The target is a putative RmlC-like cupin family protein from Actinomycetes.

Target sequence: MHYLATGESTGGQYGLYRWDMGAEPGRGAGAHFHRTMSESFFVLSGTVALYDGDRWVDASPGDFLFVPPGGIHAFDNPRGAASMLVLFAPGAPREAYFEELAEIVESGRRLSEQEWTDLYHRHDQYMV

Starting minibinder sequence: GSVIELLGSEEAVIRQFIALVRQAKEVFPGLRVPYLIRSRPGTPEERRHRRRLLEALLEAARDDPEASRIIRAMLER

All structures and effects on binding described here came from computational prediction, and none was measured at the bench.

## Positions 36 and 37

The first variant made two replacements in the binder, L to W at position 36 and I to V at position 37, and ranked lower than the starting design. Both sat on a binder strand, where L36 had rested against target L65, and I37 had met target F64 through both packing and a backbone hydrogen bond. The variant could not be placed reliably on the target, and neither replacement could be blamed alone. The starting design remained the parent, the best design so far and the basis for the next variant.

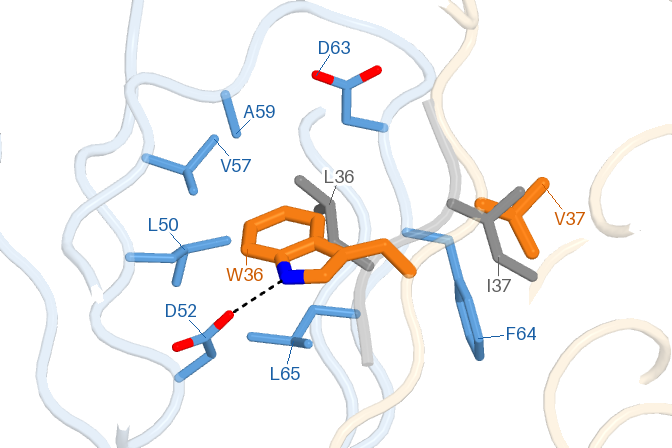
L to W at position 36 and I to V at position 37, with old side chains in gray, new ones in orange and target residues, including F64 and L65, in blue. These views use one predicted model apiece and draw its polar contacts as dashes; the text follows the consensus of the predictions, so the two can differ.

## Position 21

V to I at position 21 came out behind in the prediction. On the binder's second helix, V21 had nestled against target F64 and L87. Isoleucine is only one carbon larger, so the site may have had little room to spare, though the variant's binding mode was too uncertain to confirm this. Valine stayed.

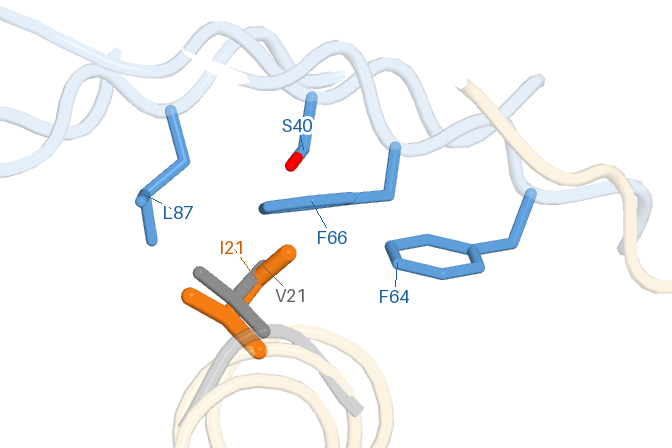
V to I at position 21, near target S40, F64, F66 and L87.

## Phenylalanine at position 20

With L to F at position 20, the design ranked lower than the parent and was set aside. Both side chains reached from the second helix to target F64. The ring found no additional partner, and its rigid shape may have fitted less comfortably than leucine.

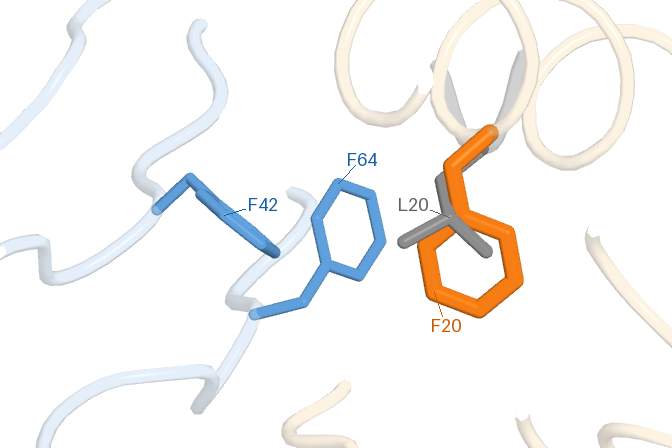
L to F at position 20, beside target F42 and F64.

## Position 35

Y to Q at position 35 came out far ahead in the prediction. On the binder's strand, Y35 had formed a backbone hydrogen bond with target F66 and also leaned against that residue. Glutamine preserved the bond but gave up the packing, while binder F28, in a loop, gained contact with F66.

One reading is that the bulky tyrosine had kept F28 from a favorable place against the target's ring. Glutamine could maintain the strand pairing because that depends on backbone atoms. This variant became the parent.

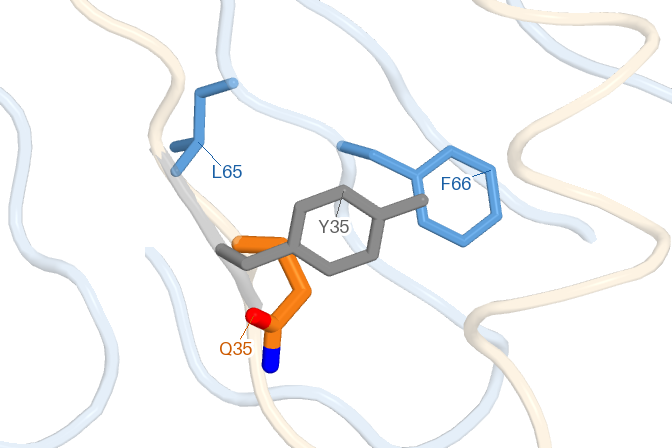
Y to Q at position 35, alongside target L65 and F66.

## Position 40

The ranking hardly moved with R to M at position 40, and the replacement was not kept. Either residue in this binder loop only grazed target D63, suggesting that the positive charge contributed little despite its acidic neighbor.

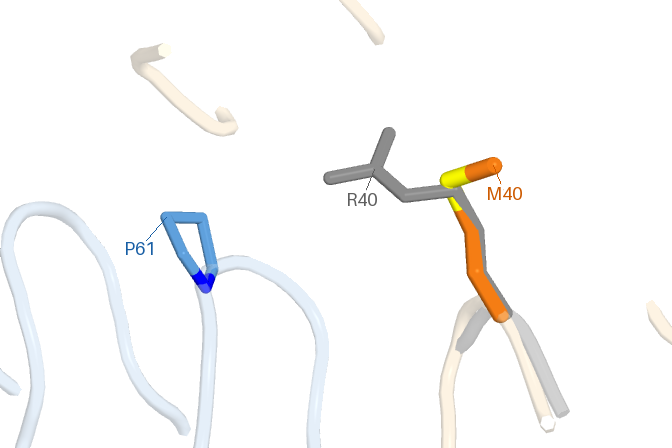
R to M at position 40, shown with target P61.

## Tryptophan at position 20

L to W at position 20 was expected to reduce affinity sharply. Tryptophan retained leucine's contact with target F64 and extended to F42 as well. Touching more of the target did not help, perhaps because the double ring disturbed how the helix settled on this aromatic surface. The parent kept its leucine.

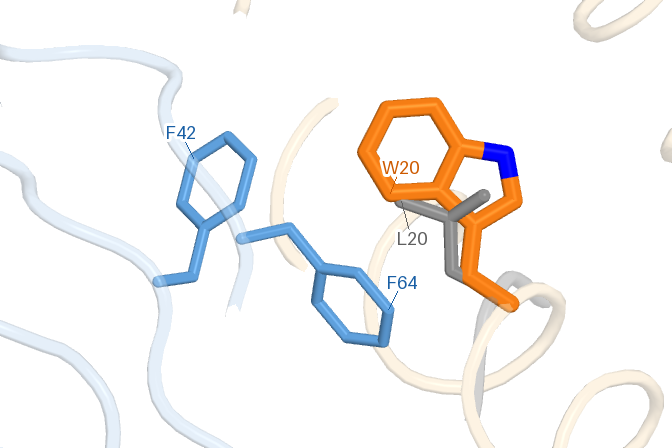
L to W at position 20, next to target F42 and F64.

## Position 2

A variant with S to Q at position 2 finished about level with the parent and was not carried forward. Near the binder's N terminus, serine had brushed target L44 and P61, whereas glutamine found no consistent partner. Binder V3 also lost its contact with P61, so these peripheral interactions seemed to matter little.

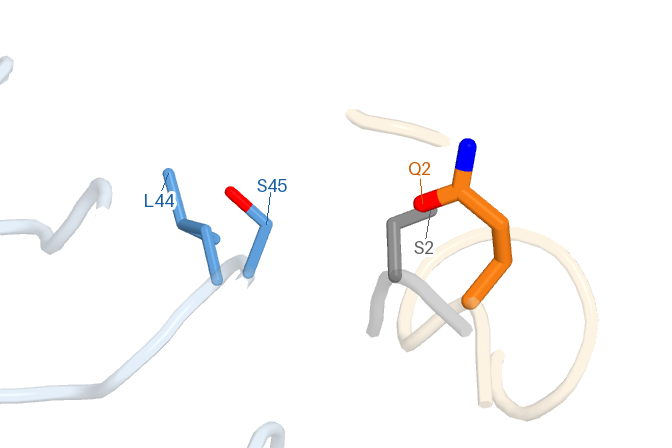
S to Q at position 2, near target L44 and S45.

## Position 20 in the Q35 background

L to F at position 20, now made in the parent carrying Q35, again ranked lower. Phenylalanine lay against target F64 as before, and this time binder A24 also reached F64. The repeated result suggested that the preference for leucine held with either residue at position 35, and L20 was retained.

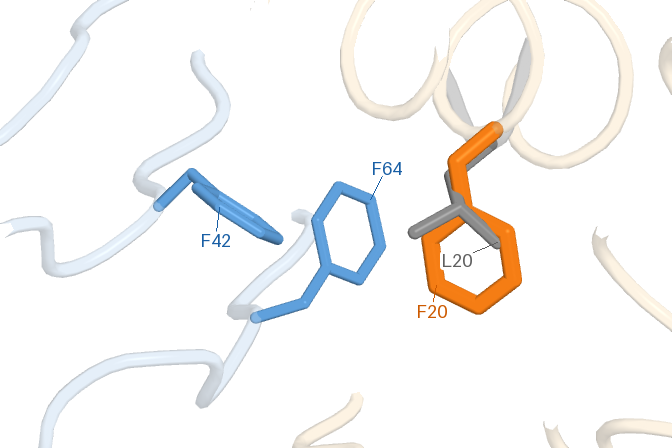
L to F at position 20, with target F42 and F64.

## Position 32

R to G at position 32 was expected to enhance affinity, and the variant became the parent. In this binder loop, arginine had made glancing contact with target P68 and G71. Glycine skimmed the whole target loop from P68 to G71, though still lightly. Having no side chain and a wider range of backbone angles, it may have let the two loops lie together more easily.

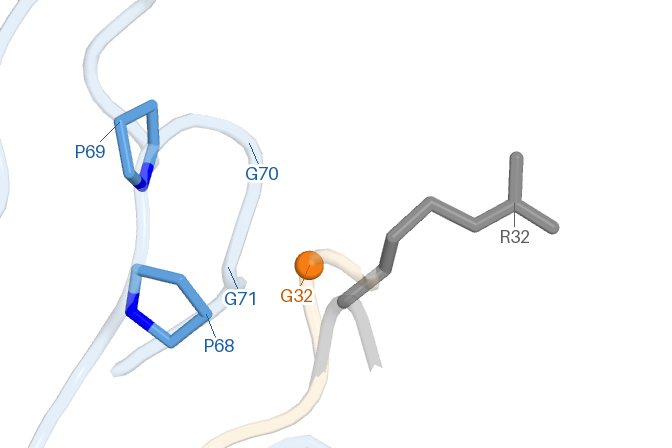
R to G at position 32, by target P68, P69, G70 and G71.

## Position 14

I to V at position 14 left the prediction essentially unchanged. From the second helix, isoleucine had lightly touched target L4, L16 and L85, and the shorter valine reached only the latter two. So faint a contact with L4 was apparently dispensable. The parent stayed as it was.

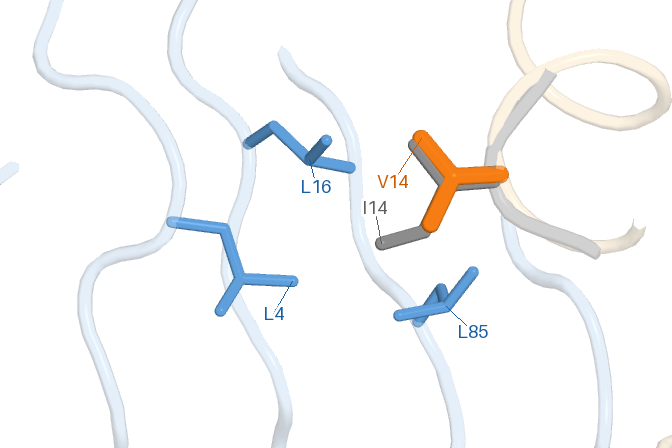
I to V at position 14, with target L4, L16 and L85.

## Position 3

The variant carrying V to A at position 3 ranked higher and took over as parent. On the first helix, valine had rested against target F42, L44 and P61. Alanine packed against L44 alone and formed a backbone hydrogen bond with it, a bond seen in the starting design but not in the immediate parent. The smaller side chain may have eased the backbone's approach, and alanine also suits helices better than valine does.

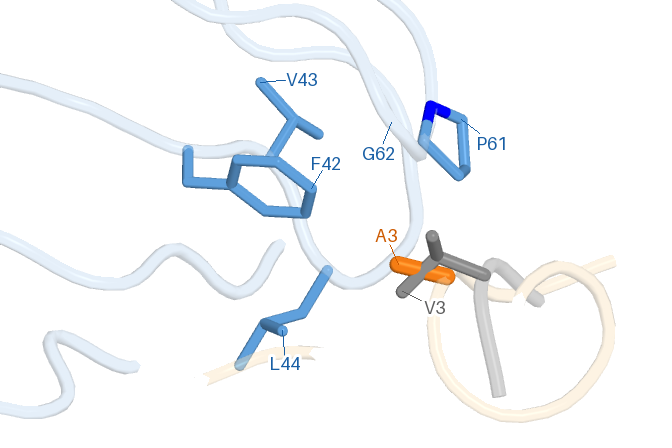
V to A at position 3, near target F42, L44 and P61.

## Position 38

R to M at position 38 produced a near tie with the parent. From its loop, arginine had formed a salt bridge with target D63 and a hydrogen bond to the backbone of target D58. Methionine lost both and scarcely reached D63, while binder L36 picked up target V57. Either that packing compensated or the polar bonds were worth less than they looked. Arginine remained.

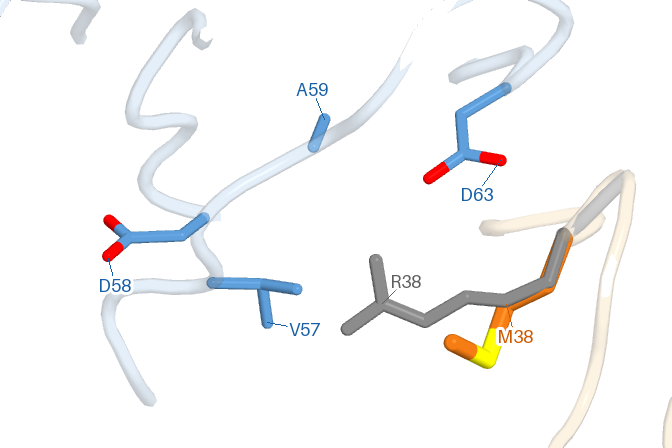
R to M at position 38, beside target V57, D58, A59 and D63.

## Positions 16 and 57

Together, Q to I at position 16 and L to F at position 57 came out ahead in the prediction, and both were carried forward. Position 16, on the second helix, made only marginal contact with target F42 before and after. On the third helix, F57 just reached target F64, where leucine had made no lasting contact with the target.

The clearer changes lay elsewhere. Binder E10 gained a salt bridge with target R18, and binder I14 and L31 settled against target L16 and P69, respectively. The pair may have subtly adjusted how the binder sat, but neither replacement was tried alone, so the credit could not be divided.

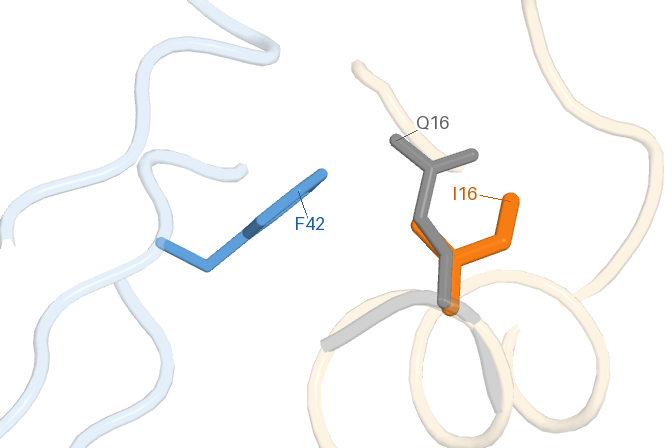
Q to I at position 16, shown with target F42.

## Threonine at position 20

L to T at position 20 fell far behind in the prediction and was dropped. The binder shifted on the target, leaving T20 against target Y14 and A89 instead of F64. Binder A3 lost its hold on target L44, and the salt bridge from binder E10 to target R18 broke.

New packing, from binder Q35 to target F66 and from binder F57 to target F42 and F64, did not make up the difference. Threonine, being smaller, polar and less suited to a helix, probably could not hold leucine's place against F64.

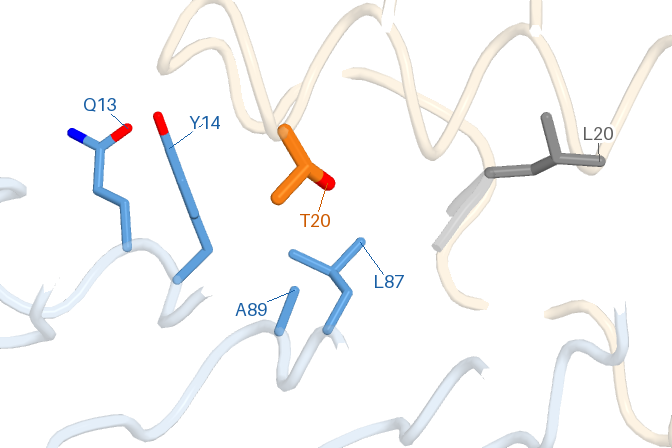
L to T at position 20, with the old binder laid onto the new pose near target Q13, Y14, L87 and A89.

## Position 25

K to R at position 25 ranked about the same as the parent, which kept its lysine. Both residues lay against target F66 and A89 from the second helix. Each has a long hydrocarbon stem and a positive tip, which likely made them interchangeable here.

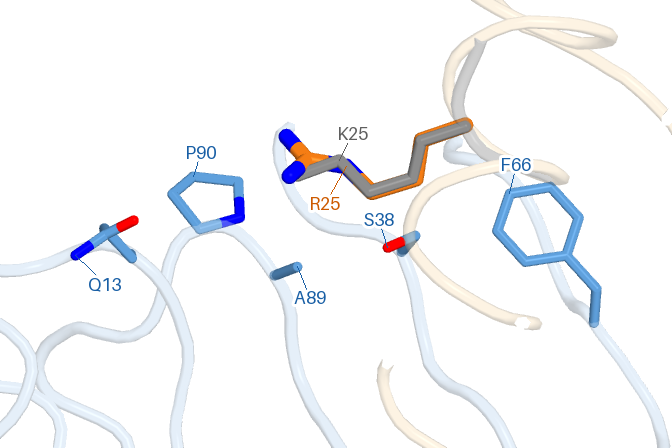
K to R at position 25, near target S38, F66 and A89.

## Positions 25 and 37

Combining K to Q at position 25 with I to L at position 37 made no appreciable difference to predicted binding. Q25 stayed against target F66 and traded the contact with target A89 for a hydrogen bond to S38. L37 preserved both the backbone bond and the packing with target F64. Both replacements seemed tolerated, although opposing effects could have cancelled, and neither was kept.

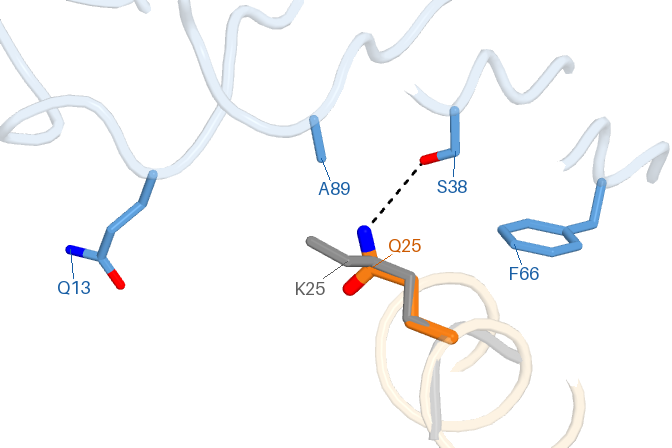
K to Q at position 25, with target Q13, S38, F66 and A89.

## The highest-ranked design

The best design overall carried V to A at position 3, Q to I at position 16, R to G at position 32, Y to Q at position 35 and L to F at position 57. It ranked far higher than the start, and its interface was predicted with confidence.

Final sequence: GSAIELLGSEEAVIRIFIALVRQAKEVFPGLGVPQLIRSRPGTPEERRHRRRLLEAFLEAARDDPEASRIIRAMLER

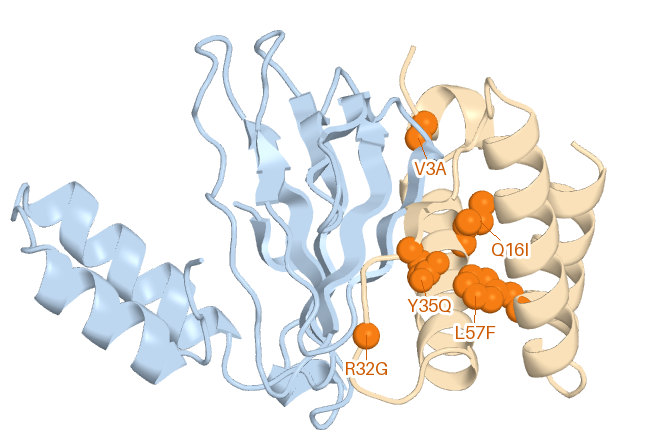
The final complex, with the target in pale blue, the binder in pale orange and side chains that differ from the start as orange spheres.

## What this target wants from a binder

The predictions favored a hydrophobic helix face laid across the target's strands. Binder F17, which was never varied, spread over a patch including target L16, F42, F64, L85 and L87, flanked by binder V13, I14, I18, L20 and V21. Position 20 was especially selective, with leucine ahead of phenylalanine and far ahead of tryptophan and threonine. At position 21, valine outranked isoleucine.

Beside the helix, binder positions 35 and 37 paired through their backbones with target F66 and F64. The largest predicted gain came with glutamine in place of tyrosine at position 35, when binder F28 joined the packing around F66. Small residues were favored where backbones met: alanine at position 3 by target L44, and glycine at position 32, which hydrogen-bonded to target P69 and G71 in the final model. Hydrophobic I16 and F57 were favored as a pair, while positive charge at positions 38 and 40 appeared optional.

The predictions argued against extra bulk at positions 20 and 21, a small polar residue at position 20, and the combination of W36 and V37. Overall, they favored closely fitting hydrophobic side chains on the central helix, with room for the binder's backbone to meet the target on either side.